# Design review: a nanobody against a bacterial response regulator

The target was a bacterial response regulator, or possibly one domain of it. The binding site combined exposed hydrophobic side chains and loop backbone with a charged rim, and extended to the target's C-terminus.

Target sequence: MRVFIVEDSEVVRERLITMLSEIKGVEIVGEAENTVEAIKAIREQRPIVVILDLRLTAGNGIEVLKGLRQEQIPAMVIVLTNYPYPQYRKRCMDLGADYFFDKSTGFEKVSQVLKQLIRNS

Starting nanobody: QVQLVESGGGLVQAGGSLRLSCAASGFLTSFHLMAWYRQAPGKEREWVAAILSDGSFKKYADSVKGRFTISRDNAKNTVYLQMNSLKPEDTAVYYCYVNQNGAYWGQGTQVTVSA

Backbone model:
Amino acid sequence: MRVFIVEDSEVVRERLITMLSEIKGVEIVGEAENTVEAIKAIREQRPIVVILDLRLTAGNGIEVLKGLRQEQIPAMVIVLTNYPYPQYRKRCMDLGADYFFDKSTGFEKVSQVLKQLIRNS
Amino acid sequence: QVQLVESGGGLVQAGGSLRLSCAASGFLTSFHLMAWYRQAPGKEREWVAAILSDGSFKKYADSVKGRFTISRDNAKNTVYLQMNSLKPEDTAVYYCYVNQNGAYWGQGTQVTVSA
Repeated sequence: MRVFIVEDSEVVRERLITMLSEIKGVEIVGEAENTVEAIKAIREQRPIVVILDLRLTAGNGIEVLKGLRQEQIPAMVIVLTNYPYPQYRKRCMDLGADYFFDKSTGFEKVSQVLKQLIRNS
Repeated sequence: QVQLVESGGGLVQAGGSLRLSCAASGFLTSFHLMAWYRQAPGKEREWVAAILSDGSFKKYADSVKGRFTISRDNAKNTVYLQMNSLKPEDTAVYYCYVNQNGAYWGQGTQVTVSA
């Protein structure tokens, strides 16, 4: 399972990498800290799963969703955010997000989703 | 290497149905994503539907939700697109796609929906 991470916090990114590295069958194919780099790298790497933070220092994670839609990239998108507001959830889901998790519980939920997909393979 | 061959295209009246097939031959990884894309004359290619290798995850473009169903038969390494309630704007060449450590495309099959 080829996974891409969009996250500008080094602490959160390292925690995600550590968690994902413990899941057999997961390969982290890249990371990006901003919207421009994210869209370019995702197009080149063609991940099956994208883990996306909405709040980026140099951009908005919603712009990543728009870019994936414009680029016609059929990836599973898991939004992981500290700002789980209903209006952001609705907008993300309308733009093609498949999951929307609050970071306070979201690492375990991401792990559960990926483990279930691998088990069903 | 995997090779993809689409079939099932044709001419159909608006409101009609078609079922597209995509047969994969060669090697498929145990975990992969298969999808349908389409390209209308003078337009850019657009994504239509996607399915994971186990069939547990399916995703559709908004323009086809409720009308199209993606499915797969893993014994035959074949993916299907059931297209119902067809509209003239669904007229396009439909392409099969696989993501498995690389992108692989079929040659396409024409779907024409007449008014």

All structures and binding outcomes here were computed, not measured. Residues are numbered sequentially along each chain, without an antibody numbering scheme.

In the starting model, binder residues F31, L33, L52 and F57 covered a hydrophobic patch formed by target M1, I48, P74, M76 and L117. The nanobody's framework residues Y37 and W47 held target Q72 and P74, while binder K59 and D62 formed salt bridges with target D98 and R69, respectively. Each design was made from, and compared with, the best one so far, called the reference.

## 1. K59R/N99K

In CDR2, K59 paired with target D98 and hydrogen-bonded to the backbone of target A75 and G96. In CDR3, N99 bonded to the backbone of target R46. With both edited, the nanobody was predicted to bind far worse and could not be placed reliably. Arginine may have fitted the lysine's site poorly, or the new lysine may have been repelled by target R46.

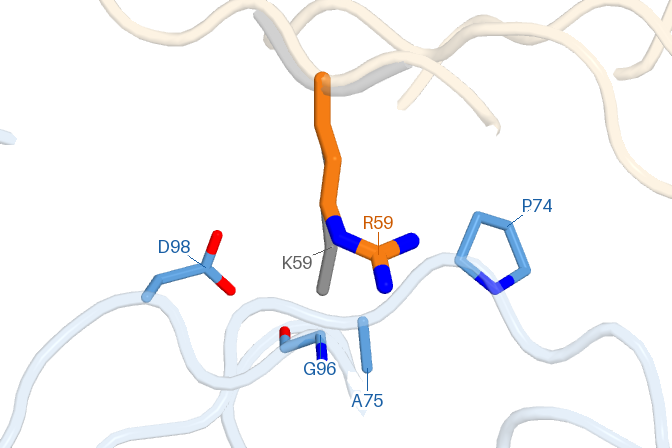
K59R overlaid on the reference pose, with the old side chain gray, the new one orange, and target P74, A75, G96 and D98 blue. In every panel, a dashed line is a polar contact in that particular model; the text counts only contacts that most of the models share.

## 2. L33G

This edit removed the CDR1 side chain that lay against target I48 and P74. It was predicted to impair binding severely, and no dependable binding mode emerged. Glycine probably left a gap in the hydrophobic center of the interface, and may also have loosened the loop.

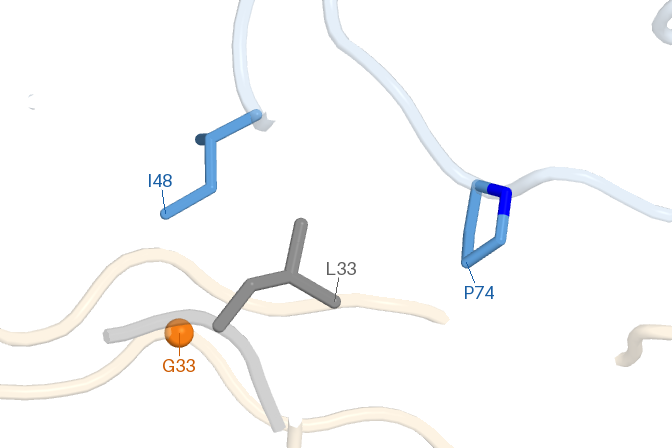
L33G superimposed on the reference pose beside target I48 and P74.

## 3. S30R

S30 in CDR1 only grazed the target's terminal S121. With arginine there, the design ranked better and became the reference. R30 made light contact with target I118 and S121. Its longer reach toward the end of the helix may have helped, although such sparse contacts did not fully explain the gain.

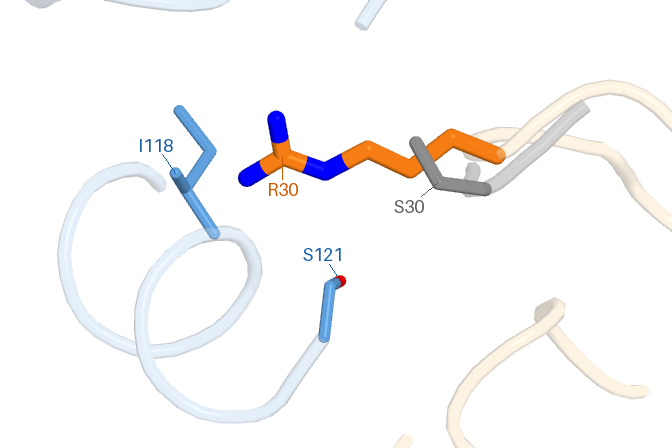
S30R near target I118 and S121.

## 4. L33S/Y97E

In the new reference, L33 rested on target P74, and Y97 in CDR3 brushed target R46. The double edit was expected to give a much weaker binder. Its position on the target was uncertain, so there was no evidence that E97 paired with target R46. Losing the leucine's nonpolar bulk was a plausible cause, as with L33G, but the glutamate could have contributed.

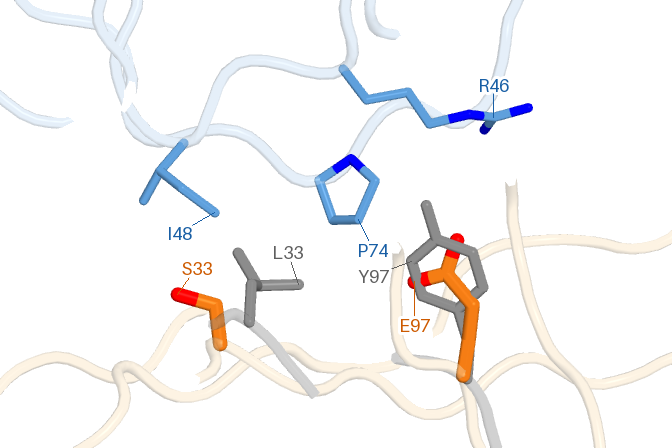
L33S/Y97E laid onto the reference pose with target R46, I48 and P74.

## 5. G102R

G102 in CDR3 made marginal contact with target R46. Arginine at this position was predicted to impair binding. R102 found no lasting partner, perhaps because its positive charge kept it away from the target's arginine, or because the loop needed glycine's flexibility.

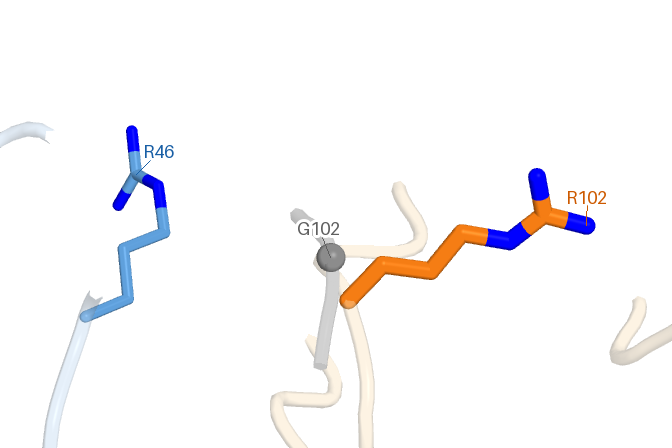
G102R alongside target R46.

## 6. L52Y/N101S

L52 in CDR2 sat against target L117, while N101 in CDR3 just reached target R2. The edited design ranked worse. Y52 contacted target I48 and M76 and hydrogen-bonded to their backbones, binder S56 met target N120, and S101 had no persistent contact. The added bonds may not have repaid the cost of accommodating a ring, or the loss of N101 may have mattered.

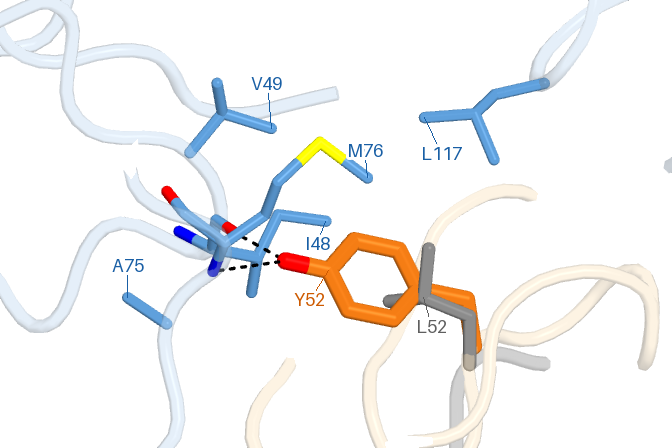
L52Y among target I48, V49, A75, M76 and L117.

## 7. F31K/Y97W

F31 in CDR1 covered target M1, I118 and S121, and Y97 lay at the edge of target R46. This pair of edits was predicted to bind far worse, with no trustworthy pose. Putting a charge on a largely hydrophobic surface was a likely penalty, though it could not be separated from the effect of the larger tryptophan.

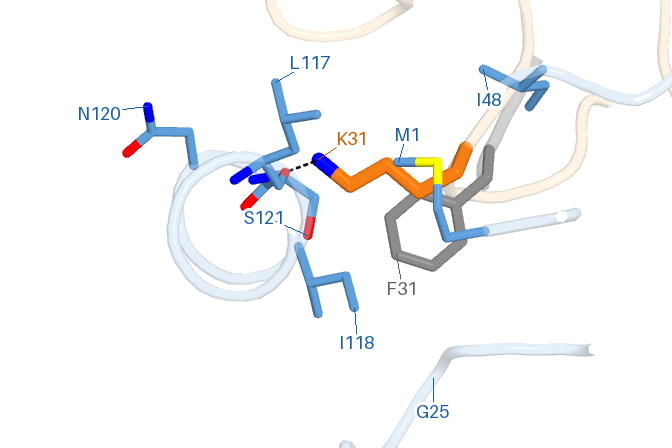
F31K with surrounding target residues including M1, I48, I118 and S121.

## 8. F31I/K58T

Here F31, on target M1, I118 and S121, was edited together with K58, a CDR2 residue without a regular target partner. The design ranked about the same, and the reference was kept. I31 preserved the phenylalanine's contacts and T58 remained uninvolved, suggesting that an aliphatic side chain could stand in for the ring.

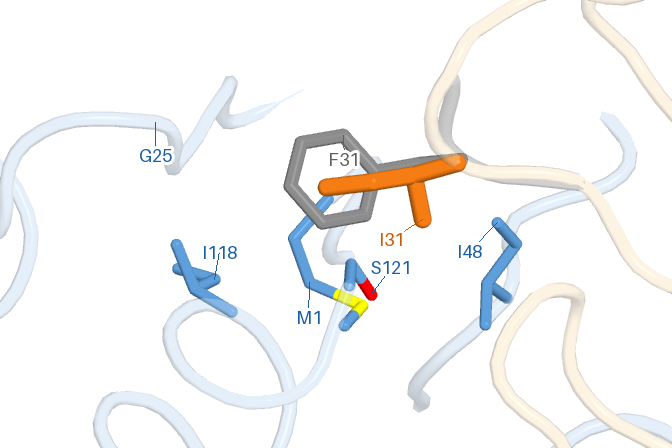
F31I facing target M1, G25, I48, I118 and S121.

## 9. L33F

Phenylalanine replaced the leucine resting on target P74. The result was expected to be a far weaker binder. F33 reached target I48, P74 and A75, and binder Y97 gained a hydrogen bond to target R46. However, binder W47, D54 and K59 lost their packing against target P74, N120 and D98, respectively. The ring probably took up too much room for its neighbors to seat properly.

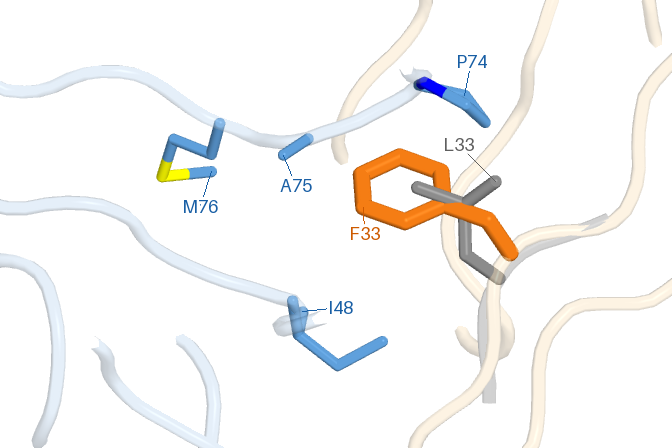
L33F beside target I48, P74, A75 and M76.

## 10. F31W/D54L

F31 contacted target M1, I118 and S121, and D54 in CDR2 lay against target N120 and S121. Together, these edits ranked far worse. W31 kept the same partners, L54 retained only target S121, and binder L52 added target I48. These modest changes did not account for so large a drop, though an oversized ring or a leucine at a polar edge could have been costly.

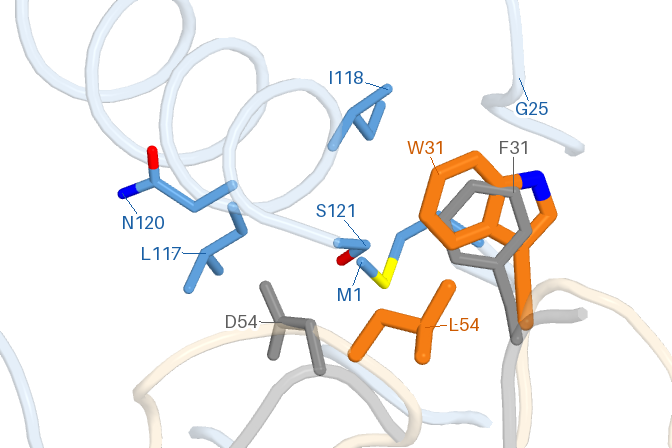
F31W/D54L with target M1, G25, L117, I118, N120 and S121.

## 11. L52I/A103V

L52 touched target L117, and A103 in CDR3 leaned on target R46. The combination was predicted to improve binding, and both edits joined S30R in the reference. I52 now lay against target I48, V103 stayed on target R46, and binder S53 and S56 gained contact with target S121 and N120, respectively. The beta-branched side chains may have fitted more snugly, but neither edit was tested alone.

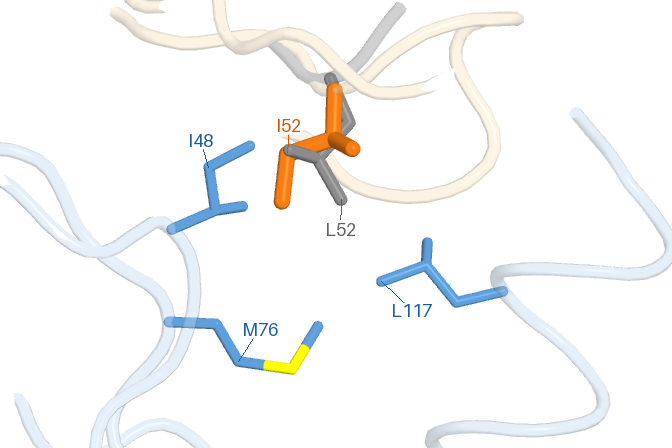
L52I next to target I48, M76 and L117.

## 12. F31I

This time isoleucine was the only change, replacing the ring that covered target M1, I118 and S121. Predicted binding was essentially unchanged, and F31 stayed in the reference. I31 kept target M1 and I118, while binder L33 picked up target I48. As in design 8, hydrophobic coverage seemed to matter more than aromaticity.

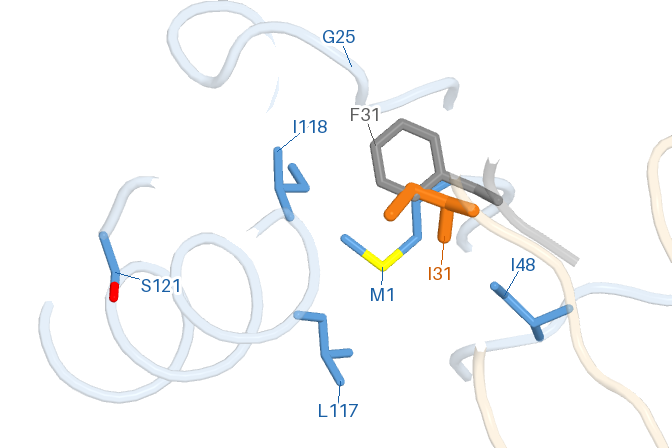
F31I amid target residues including M1, I48, I118 and S121.

## 13. H32W/K59I

H32 in CDR1 skimmed target I48, while K59 bonded to target A75, G96 and D98. The design was predicted to bind much worse. Its pose shifted, W32 had no consistent partner, and I59 lay on target P74. Binder F31, S53 and S56 also lost contacts near the target's C-terminus. Isoleucine cannot supply lysine's hydrogen bonds or salt bridge, which made it the likelier cause, although H32W may have added to the loss.

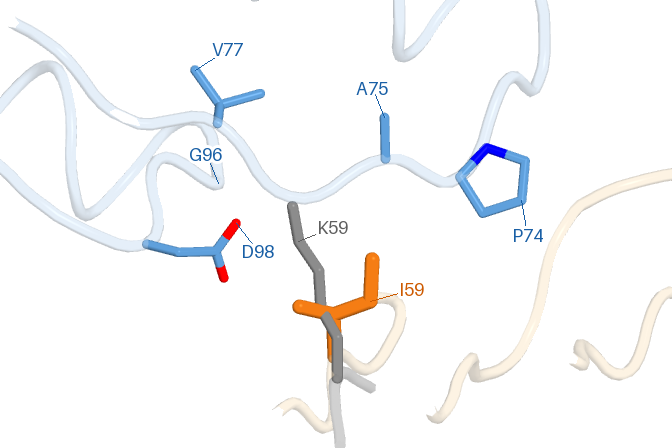
K59I with target P74, A75, V77, G96 and D98.

## 14. A35D

A35 in CDR1 made only glancing contact with target P74. Aspartate there ranked far worse, and the complex had no well-defined arrangement. The edit probably forced an unpaired charge into a tight, nonpolar space, so alanine's light contact need not have meant room to spare.

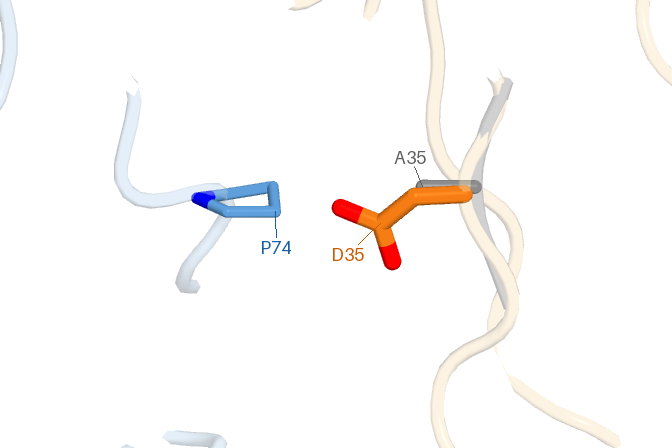
A35D overlaid on the reference pose near target P74.

## 15. F57A

The ring of F57 in CDR2 lay across target M76 and D98. Trimming it to alanine was predicted to impair binding greatly. A57 scarcely reached target M76, and binder S53 and S56 lost their packing against target S121 and N120. The ring appeared both to cover the methionine and to help position the rest of CDR2.

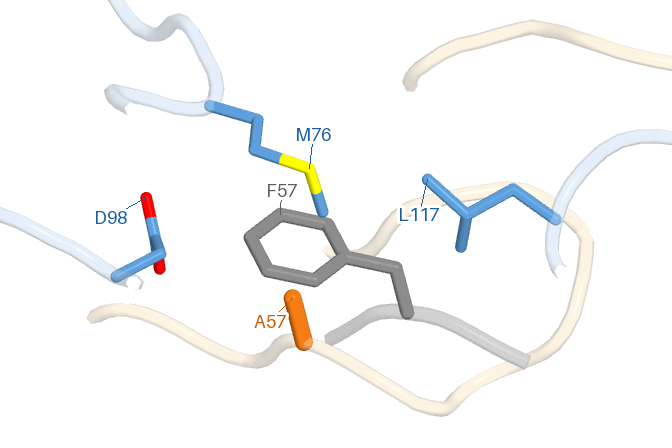
F57A opposite target M76, D98 and L117.

## 16. V103G

This edit removed the valine side chain lying along target R46. The design was expected to be a weaker binder. G103 kept only a faint contact, although the backbone of binder G102 gained a hydrogen bond to the same arginine. That bond apparently did not offset the lost packing or the added flexibility of adjacent glycines.

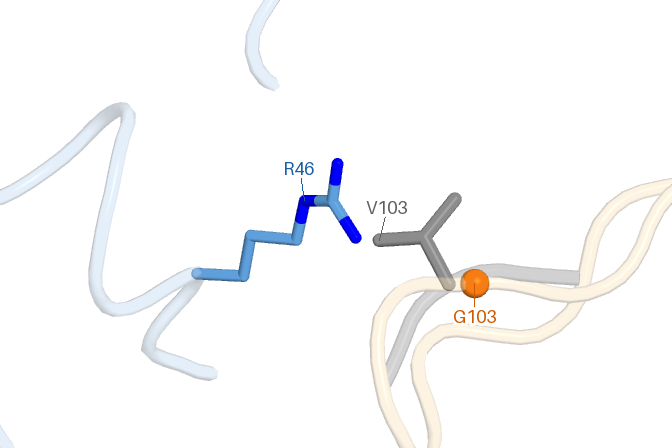
V103G beside target R46.

## 17. L33M

Methionine, similar in size but unbranched, replaced the leucine on target P74. This design ranked worse. M33 touched target I48 and P74, while binder F31 exchanged target I118 for I48 and L117. The penalty was milder than with glycine or phenylalanine, suggesting that size mattered most here and leucine's shape added to the fit.

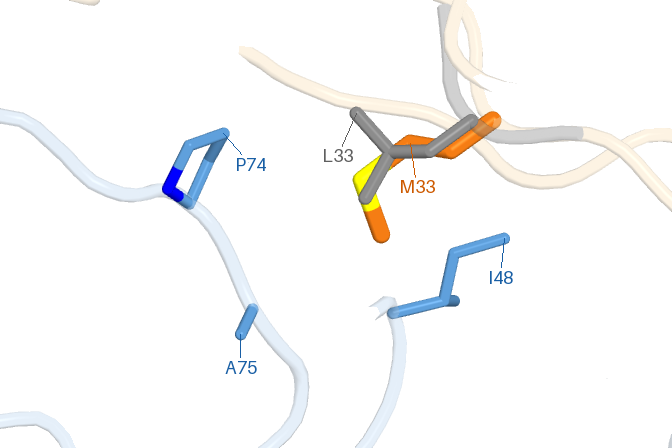
L33M near target I48, P74 and A75.

## 18. D54G

In the current reference, D54 rested against target N120. With glycine instead, the nanobody was predicted to bind better, and the edit was carried forward. G54 only brushed target N120 and S121, but binder S53 traded its packing against target S121 for a backbone hydrogen bond, and binder N101 settled against target R2. Glycine may have allowed a turn that was harder for aspartate, or for the leucine of design 10, to adopt.

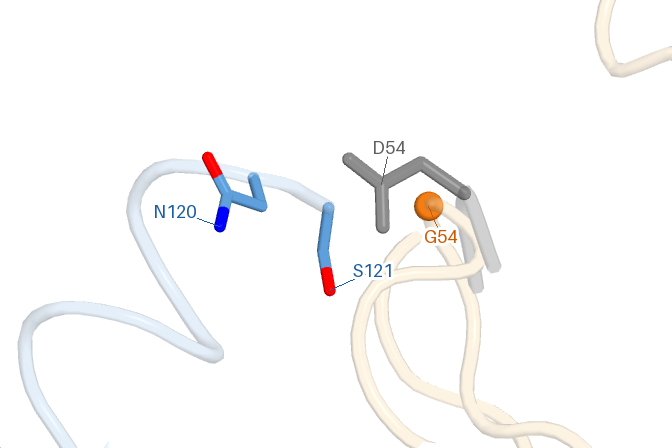
D54G next to target N120 and S121.

## 19. F57Y

This edit added a hydroxyl to the ring covering target M76 and D98. It was predicted to impair binding. Y57 kept both contacts and hydrogen-bonded to target D98. However, binder I52 lost target L117, and binder S53 went from hydrogen-bonding with target S121 to simple packing. Accommodating the hydroxyl probably moved CDR2 enough to outweigh the new bond.

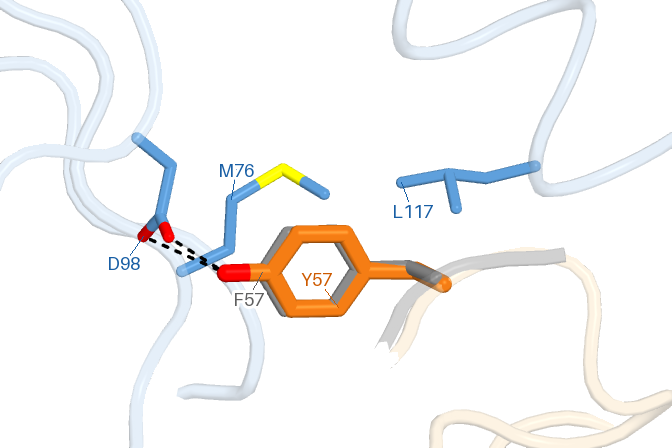
F57Y with target M76, D98 and L117.

## The best design and what the target favors

Design 18, carrying S30R/L52I/D54G/A103V, was the best overall. It ranked far better than the starting nanobody, and its interface was predicted with confidence.

Final nanobody: QVQLVESGGGLVQAGGSLRLSCAASGFLTRFHLMAWYRQAPGKEREWVAAIISGGSFKKYADSVKGRFTISRDNAKNTVYLQMNSLKPEDTAVYYCYVNQNGVYWGQGTQVTVSA

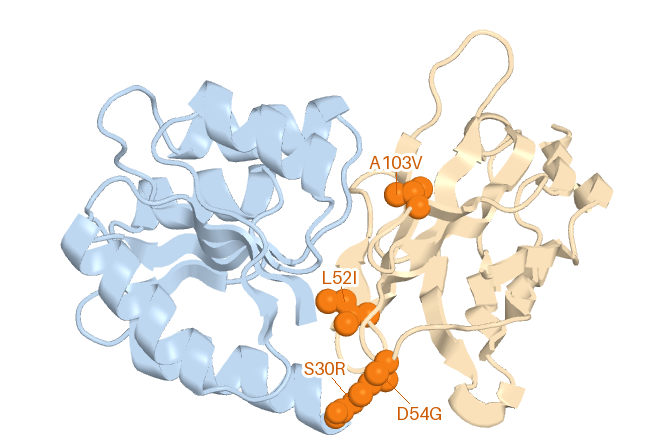
The whole final complex, with the target pale blue, the binder pale orange and the edits S30R/L52I/D54G/A103V as orange spheres.

The predictions favored a closely fitted hydrophobic center. On the binder, this meant leucine at 33 over target P74, phenylalanine at 57 over target M76, and phenylalanine or isoleucine at 31 against target M1 and I118. Binder I52, among target I48, M76 and L117, and binder V103, along target R46, were favored as a pair.

Polar anchors surrounded that center. Binder K59 engaged target D98 and the backbone of target A75 and G96, and both designs that replaced it ranked far worse, though each carried a second edit. Binder Y37 and W47 on target Q72, D62 on target R69, and N99 on target R46 persisted, but their individual contributions were not tested. At the target's C-terminus, the predictions favored a long hydrogen-bond donor at binder position 30, where arginine ultimately bonded to the backbone of target I118 and S121, and glycine at binder position 54.

The predictions argued against resizing binder L33, shrinking or hydroxylating F57, stripping V103 to glycine, and placing aspartate at 35 or arginine at 102. Lysine and tryptophan at binder position 31 were also suspect, on the evidence of paired edits. An added contact or hydrogen bond often failed to improve predicted binding when existing packing was lost with it.